Side-chain chemistry of a nanobody against a DUF2383 domain-containing protein

A helical surface that mixes charged and nonpolar side chains poses two problems for a binder: it must cover the hydrophobic groups closely, and it must leave the neighboring charges either paired or open to water. The site examined here, on a DUF2383 domain-containing protein from Paracoccaceae, was of this kind, with methionines, alanines, a leucine and a histidine lying among aspartates and arginines. All structures and outcomes below came from computational prediction, and none was measured by experiment.

Target sequence: MEPNPLHPTLDADPSPTEALSELHTRLLDTVAGFDKALEKAEPDFARIVRAFLDLHRDHANATGDMLARAGHDPGRDGSVFGTVNRGLVEVRSWFDRIDIEQMDALVQAEKHLLEAFDIAIASIADDQRKAALGAMRDAQIALMDQHCPPS

Starting nanobody sequence: QVQLQESGGGTVQPGGSLKLSCSAAPELMSSDYAIGWFRQAPGQEREFVAGIKWGNGITYYADSVKGRFTISRDNAMNAVYLQMNSVKAEDTAVYYCAAGRGFAAFFLSEGTDYWGQGTQVTVSS

Predicted starting complex, target first:
Amino acid sequence: MEPNPLHPTLDADPSPTEALSELHTRLLDTVAGFDKALEKAEPDFARIVRAFLDLHRDHANATGDMLARAGHDPGRDGSVFGTVNRGLVEVRSWFDRIDIEQMDALVQAEKHLLEAFDIAIASIADDQRKAALGAMRDAQIALMDQHCPPS
Amino acid sequence: QVQLQESGGGTVQPGGSLKLSCSAAPELMSSDYAIGWFRQAPGQEREFVAGIKWGNGITYYADSVKGRFTISRDNAMNAVYLQMNSVKAEDTAVYYCAAGRGFAAFFLSEGTDYWGQGTQVTVSS
Repeated sequence: MEPNPLHPTLDADPSPTEALSELHTRLLDTVAGFDKALEKAEPDFARIVRAFLDLHRDHANATGDMLARAGHDPGRDGSVFGTVNRGLVEVRSWFDRIDIEQMDALVQAEKHLLEAFDIAIASIADDQRKAALGAMRDAQIALMDQHCPPS
Repeated sequence: QVQLQESGGGTVQPGGSLKLSCSAAPELMSSDYAIGWFRQAPGQEREFVAGIKWGNGITYYADSVKGRFTISRDNAMNAVYLQMNSVKAEDTAVYYCAAGRGFAAFFLSEGTDYWGQGTQVTVSS
């Protein structure tokens, strides 16, 4: 059975703008979730959260600027990017679960964000922007290697 | 007035090493700036090589140089360095020190506020 014959492009890869917008939205959700987690974090964990928060804020600003240069307003009007993925709202809730270690929730959130980076990198044809997204992804991985236990 | 000045370019053998320096005006060493390196080979557009965000010290690298080049800073000297190891023929280019506010300017040549004059690196036997 076909998943949805009334949507012939349902399985099509997202456009560069759609992929970049999704990444930007996930970055904003992650920033909000880490801000909340920081309020309750023990000092040693708070130091780690702060490091990732600084990185994600920089990357949210960068992806927002990329969208603005492409003729999009990446947060002024939520209607263009108003599809909030239910998974993106979940980052905040992952830190509220009592059955999950705080570091494990952080790692899960980081991996969730890396997936959006991979999709955006695959979708972008512009060499400069593709290289920038790749560098951001690698910086995130390097920070994870520094602070997170190996999986 | 000179805001960024490169030095250390020259000729190096394949597999060799070279260290580039960028001297930056003190006002560019604020937490809002990213400072780094672009390069331009003949007939090609400028491409990002490596950068460092001054405020948090986080470093970024292009895939083509990752593992071979290292960017670093010296706060006391207002300097940024690019250590180039295991150089290849395709590393031959004019290397530009660059600085900009905001993260997009850090990676995109069109968003960069300040450029150095450039220093030639030539990889040849």

Residues were numbered sequentially along each chain, not by an antibody scheme. Every mutation was made in the binder, and each round was compared with the baseline, the best design up to that point.

Round 1 tested F107L in CDR3, where the phenylalanine packed against target A132, A135 and M136. Predicted binding was essentially unchanged, and the starting design remained the baseline. Leucine still reached A132 and M136 but not A135, suggesting that this patch could be covered without an aromatic ring.

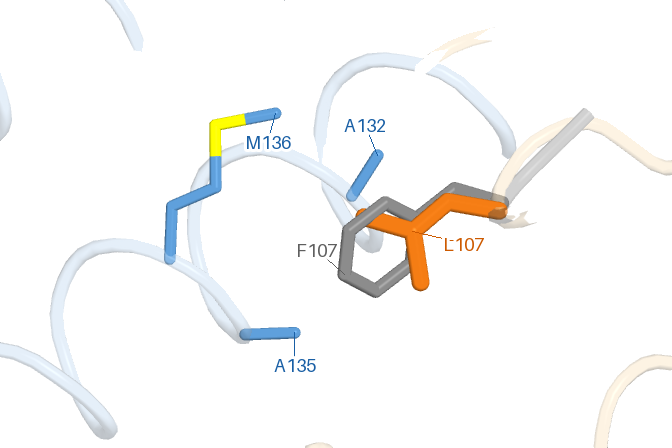
F107L is shown with target A132, A135 and M136, with the old side chain in gray, the new one in orange and target residues in blue. Dashes in these pictures mark polar contacts in a single prediction; some don't hold up in repeat predictions, and the text doesn't count them.

Round 2 combined F107L with Y60L in CDR2. Binder Y60 hydrogen-bonded to target H59 and lay against H59, A135, M136 and A139. The variant was a far poorer predicted binder and was discarded. It could not be placed reliably on the target. Because F107L alone had been tolerated, the likely cause was Y60L, which removed both the broad ring and the hydroxyl.

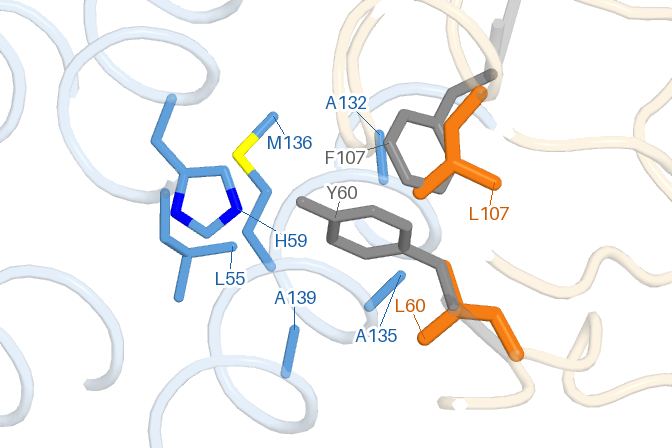
Y60L and F107L are shown with target L55, H59, A132, A135, M136 and A139.

Round 3 introduced E110D, shortening a CDR3 glutamate that formed salt bridges with target R69 and R129. The result was a comparable predicted binder, so the baseline stood. Aspartate kept only the bridge to R69, and pairing with both arginines appeared unnecessary in this design.

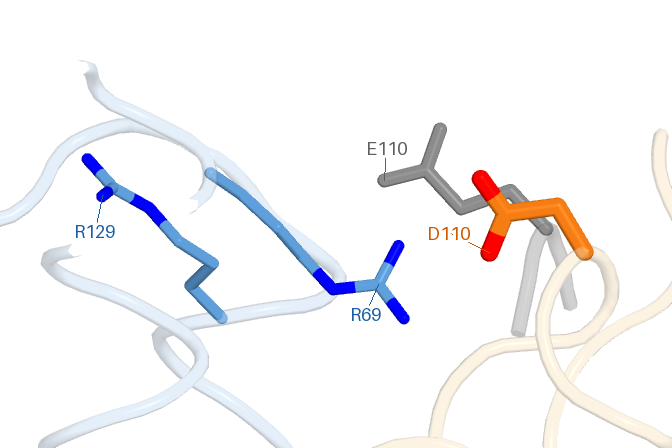
E110D is shown with target R69 and R129.

In round 4, Y60V replaced the tyrosine spanning target H59, A135, M136 and A139 with a small, branched side chain. Predicted binding fell sharply, and the mutation was dropped. No dependable complex emerged. Valine is hydrophobic, but it was probably too short to span these residues and could offer H59 no side-chain hydrogen bond.

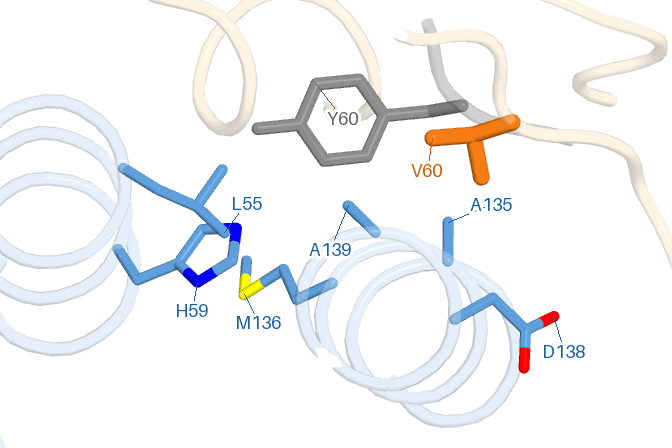
Y60V is shown with target L55, H59, A135, M136, D138 and A139.

Round 5 tested Y60Q, exchanging the hydrogen-bonding partner of target H59 for a flexible amide. This was a much poorer predicted binder than the baseline and was not kept. Its position on the target was uncertain. Glutamine can form hydrogen bonds, so that ability alone did not seem to substitute for the shape and nonpolar surface of tyrosine.

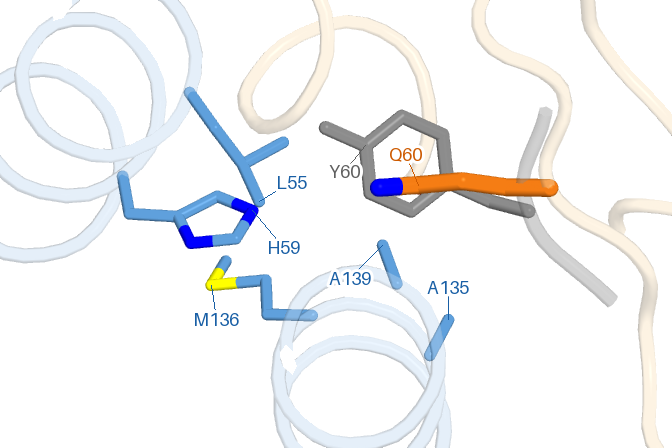
Y60Q is shown with target L55, H59, A135, M136 and A139.

Round 6 paired N56Y in CDR2 with F107L. The asparagine hydrogen-bonded to target D58, while F107 covered A132, A135 and M136. The pair gave a poorer predicted binder and was set aside. Y56 rested on target A51 and D54 instead, and L107 touched A132 and M136. Binder K53 gained a salt bridge to D54, but Y60 stopped packing against H59. Since F107L alone was neutral, N56Y probably carried the cost, perhaps by giving up its hydrogen bond and disturbing nearby Y60.

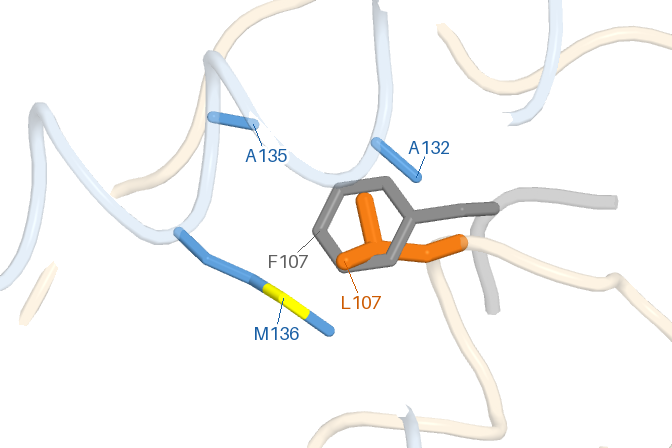
F107L is shown with target A132, A135 and M136.

Round 7 made Y60V and F107Y together, altering two rings that both touched target A135 and M136. A far poorer predicted binder resulted, leaving the baseline in place. The nanobody shifted on the target. Y107 kept the contacts of phenylalanine, but V60 reached only A135 and A139. Binder K53 switched its salt bridge from D58 to D54, and the backbones of F103 and A104 hydrogen-bonded to D58, while binder I58 and K66 lost their packing on target L55 and D138, respectively. Y60V had been very damaging alone, so the effect of F107Y could not be judged.

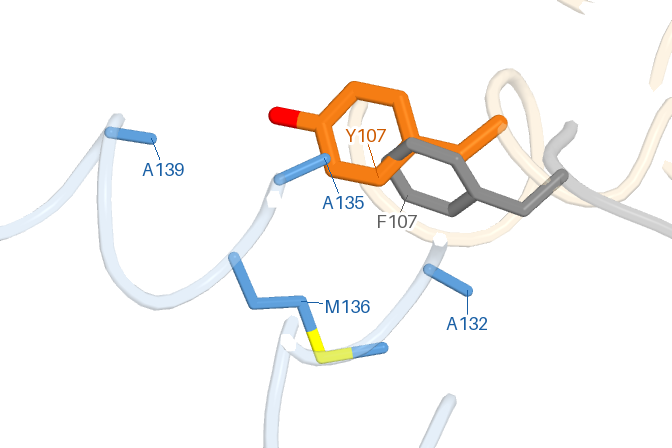
F107Y is shown with target A132, A135, M136 and A139.

Round 8 combined T59L, at a CDR2 threonine that only grazed target A139, with F107Q over the A132, A135 and M136 patch. The variant was rejected as a much poorer predicted binder. Modelling gave no reliable arrangement of the two chains. An amide against nonpolar side chains was a plausible liability, but neither mutation was tested separately.

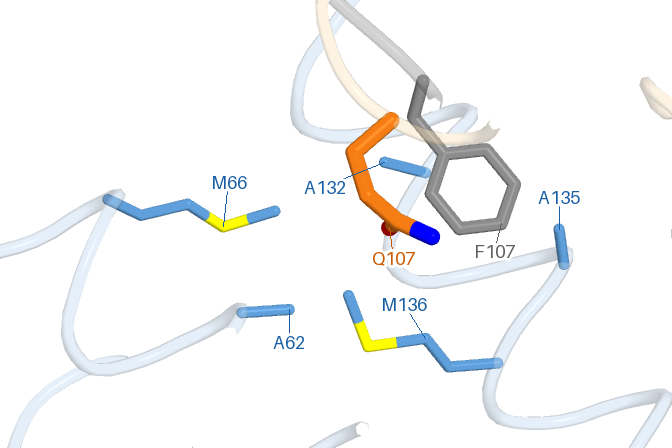
F107Q is shown with target A62, M66, A132, A135 and M136.

In round 9, Y60G removed the tyrosine side chain, and F103I replaced a CDR3 ring that lay on target D58, H59, A62 and M136. Predicted binding was far weaker, and neither mutation was retained. The complex was too uncertain for contacts to be assigned. In view of the earlier substitutions, losing Y60 could have been enough, and the contribution of F103I remained unknown.

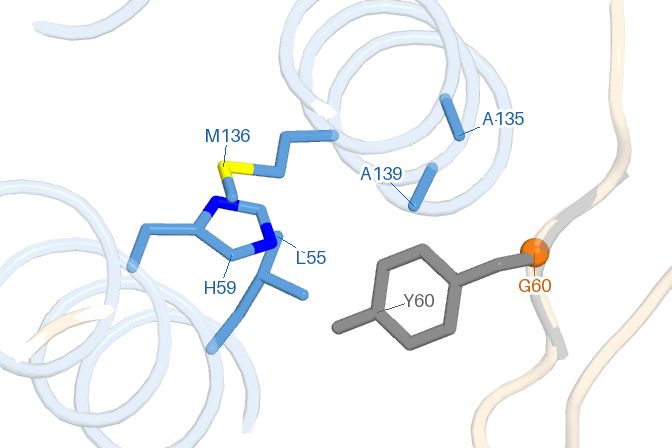
Y60G is shown with target L55, H59, A135, M136 and A139, with the variant superimposed on the earlier design's pose.

Round 10 tested F107N, placing a short amide where the ring met target A132, A135 and M136. This made a far poorer predicted binder, and the starting design stayed as the baseline. No trustworthy binding mode was found. Asparagine resembles the tolerated leucine in shape, so its polarity was the likely problem: burying an amide costs hydration that alanine and methionine side chains do little to repay.

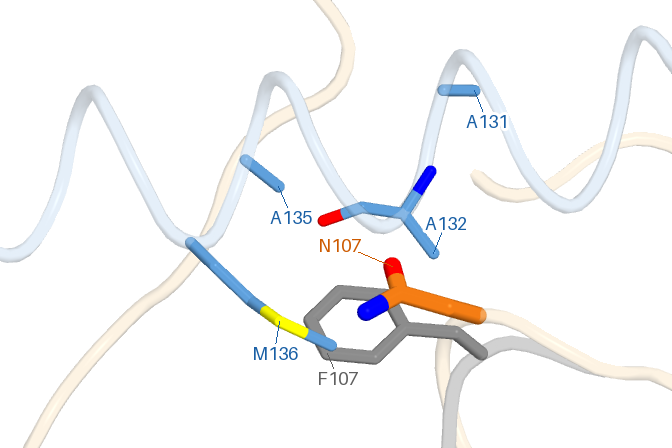
F107N is shown with target A131, A132, A135 and M136, with the variant laid onto the earlier design's pose.

Round 11 made two CDR3 mutations, F103A and G111F. F103 packed against target D58, H59, A62 and M136, whereas G111 made only glancing contact with R69. The double mutant was a better predicted binder and became the baseline. A103 still touched D58 and A62, and the new ring at 111 lay against D65 and R69. Binder framework residue F48 also met target A135, and binder L108 reached M66. Moving bulk along the loop may have let it settle over more of the target, although the gain could not be assigned to either mutation alone.

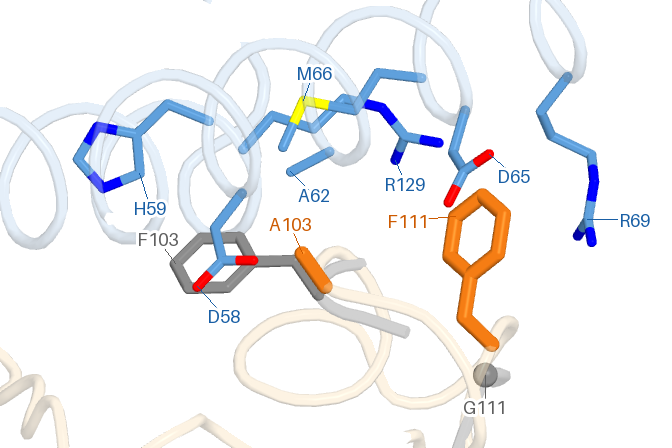
F103A and G111F are shown with target D58, H59, A62, D65, M66, R69 and R129.

Round 12 combined I58V in CDR2 with A104Y in CDR3. Binder I58 rested on target L55, and A104 on D65. Compared with the new baseline, this was a poorer predicted binder, and it was not pursued. V58 still touched L55, and Y104 spread across N61, A62 and D65. However, binder F48 left A135, A103 left A62, and framework E45 lost a hydrogen bond to target Q128. The larger ring may have displaced its neighbors, but the shorter valine could also have contributed.

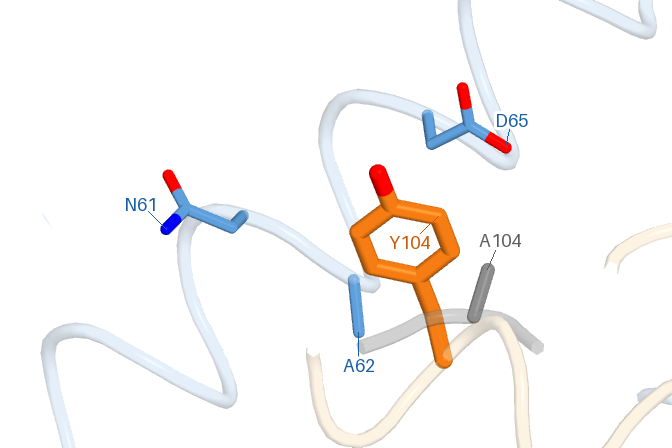
A104Y is shown with target N61, A62 and D65.

Round 13 returned to F107L, now alongside A103 and F111, with the phenylalanine still on target A132, A135 and M136. The mutation yielded a better predicted binder and was carried forward. As before, leucine touched A132 and M136. Around it, binder L108 gained contact with A132, A104 moved from D65 to A62, and A103 no longer packed on D58 or A62. The smaller side chain may have given the remodelled loop room to settle. Its neutral effect in round 1 indicated that the benefit depended on the surrounding residues.

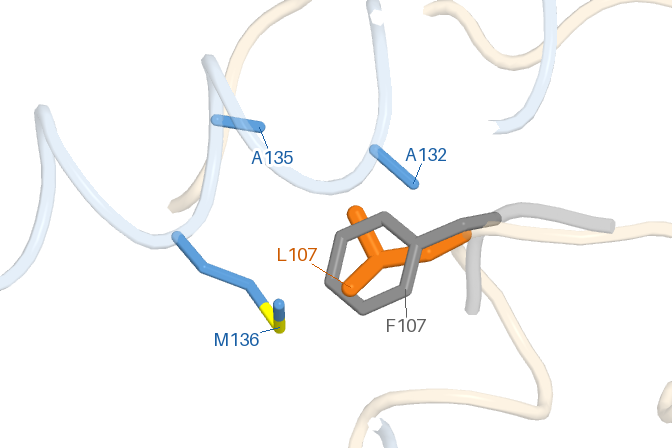
F107L is shown with target A132, A135 and M136.

Round 14 tested Y60Q in this baseline, where the tyrosine retained its hydrogen bond to target H59 and its packing on H59, A135, M136 and A139. The variant was a far poorer predicted binder and was discarded. It had no well-defined placement, suggesting that the changes in CDR3 had not relieved the dependence on Y60.

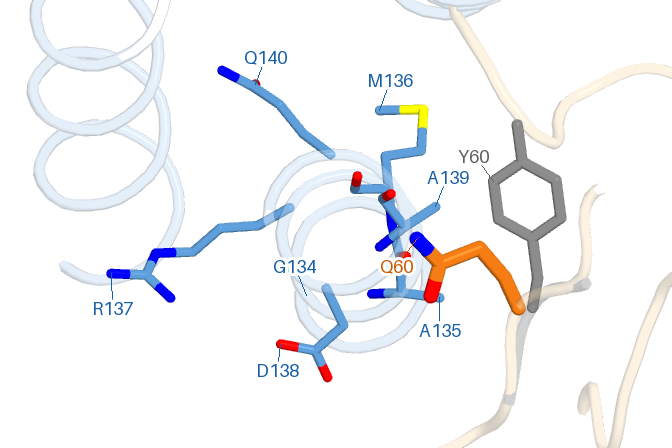
Y60Q is shown with target G134 through Q140, with the variant overlaid on the earlier design's pose.

Round 15 introduced A34G in CDR1 and K53L in CDR2. A34 had no persistent contact with the target, while K53 both packed against target D58 and formed a salt bridge with it. Together they produced a better predicted binder, which became the baseline. G34 likewise made no lasting contact, and L53 kept the packing on D58 without the charge. The backbone of binder A103 now hydrogen-bonded to D58, and F111 extended onto target M66. The backbone bond may have compensated for the salt bridge, and glycine may have eased loop packing, but the two mutations were not separated.

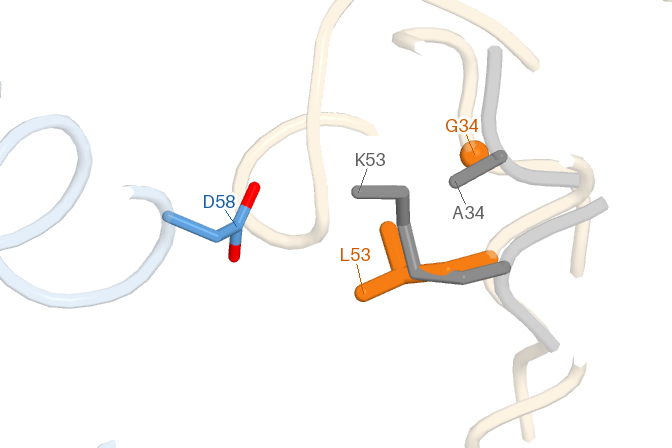
K53L and A34G are shown with target D58.

Round 16 combined L53E, at the leucine lying on target D58, with Y60N, at the tyrosine bridging H59 to A135, M136 and A139. Predicted binding dropped steeply, and the baseline was retained. No convincing complex was obtained. Glutamate could have repelled D58, and asparagine lacked the reach and ring of tyrosine, so either mutation might have been responsible.

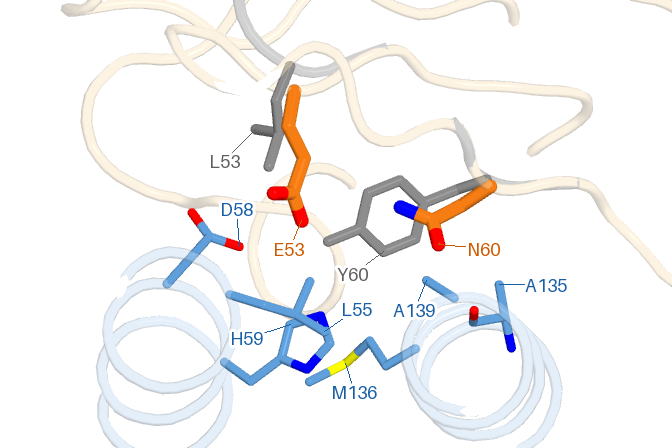
Y60N and L53E are shown with target L55, D58, H59, A135, M136 and A139, with the variant laid onto the earlier design's pose.

Round 17 tested A104V, enlarging the CDR3 alanine that sat on target A62. The variant was neither a better nor a poorer predicted binder, and alanine was kept. Valine maintained the A62 contact, while binder F111 lost its contact with M66. The position seemed to accept a little extra bulk without profiting from it.

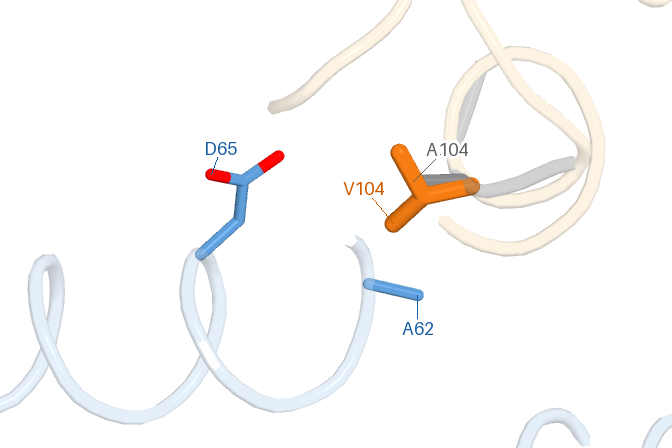
A104V is shown with target A62 and D65.

Round 18 paired Y60R with G102Y. Y60 lay against target H59, A135, M136 and A139, and G102 in CDR3 only brushed D58. The outcome was a much poorer predicted binder, and both mutations were dropped. The nanobody could not be positioned with confidence. Arginine would have brought a charge to a largely nonpolar patch, and tyrosine at 102 may have crowded the loop, but their effects could not be distinguished.

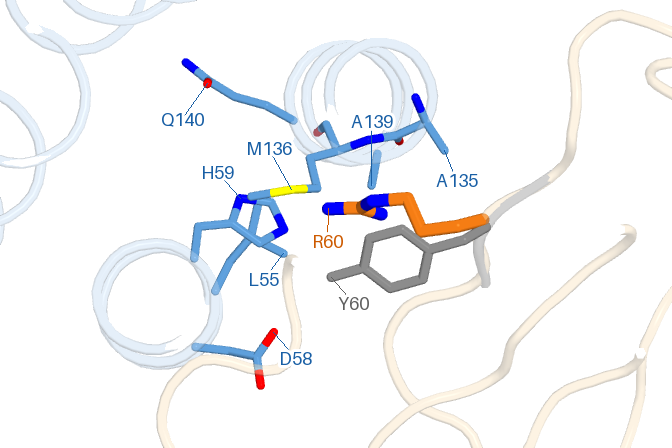
Y60R is shown with target L55, D58, H59, A135, M136, A139 and Q140, with the variant superimposed on the earlier design's pose.

The best design overall was that of round 15, carrying A34G, K53L, F103A, F107L and G111F. It was a far better predicted binder than the starting nanobody, and its interface was modelled with confidence.

Final nanobody sequence: QVQLQESGGGTVQPGGSLKLSCSAAPELMSSDYGIGWFRQAPGQEREFVAGILWGNGITYYADSVKGRFTISRDNAMNAVYLQMNSVKAEDTAVYYCAAGRGAAAFLLSEFTDYWGQGTQVTVSS

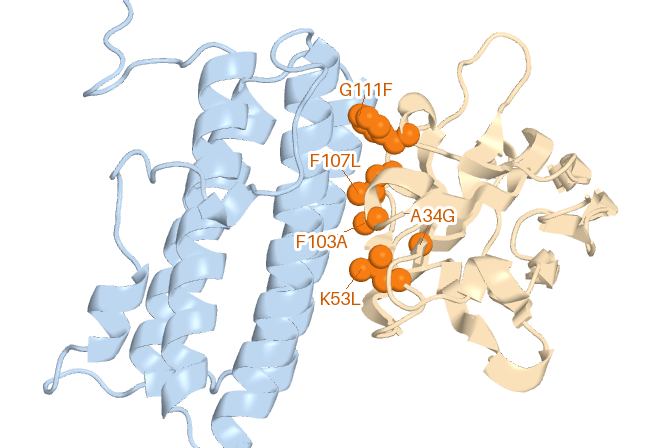
The whole final complex is shown with the target in pale blue, the binder in pale orange and the side chains that differ from the start as orange spheres.

The predictions favored, above all, tyrosine at binder position 60, hydrogen-bonded to target H59 and packed across H59, A135, M136 and A139. Every variant without it was a far poorer predicted binder, although no other aromatic residue was tried there. Position 107 called for a hydrophobic side chain over target A132 and M136, with leucine preferred once CDR3 had been remodelled. Small residues at 103 and 104, together with phenylalanine at 111 against target D65, M66 and R69, were favored as a combination. So were glycine at 34 and leucine at 53, with target D58 accepting a backbone hydrogen bond in place of a salt bridge.

Around this core, binder F48 lay on target A135, I58 on L55, and L108 on M66, Q128, R129 and A132. Binder K66 formed a salt bridge with target D138, despite the like charge of binder D63 nearby, and E110 formed one with R129 while also contacting R69. Of these supporting positions, only 110 was varied alone, and it accepted either acidic residue in the starting design. The predictions argued most strongly against replacing Y60 or putting a short polar side chain at 107. With less certainty, because the mutations came in pairs, they also disfavored a bulky ring at 56 or 104 and a negative charge at 53, next to target D58.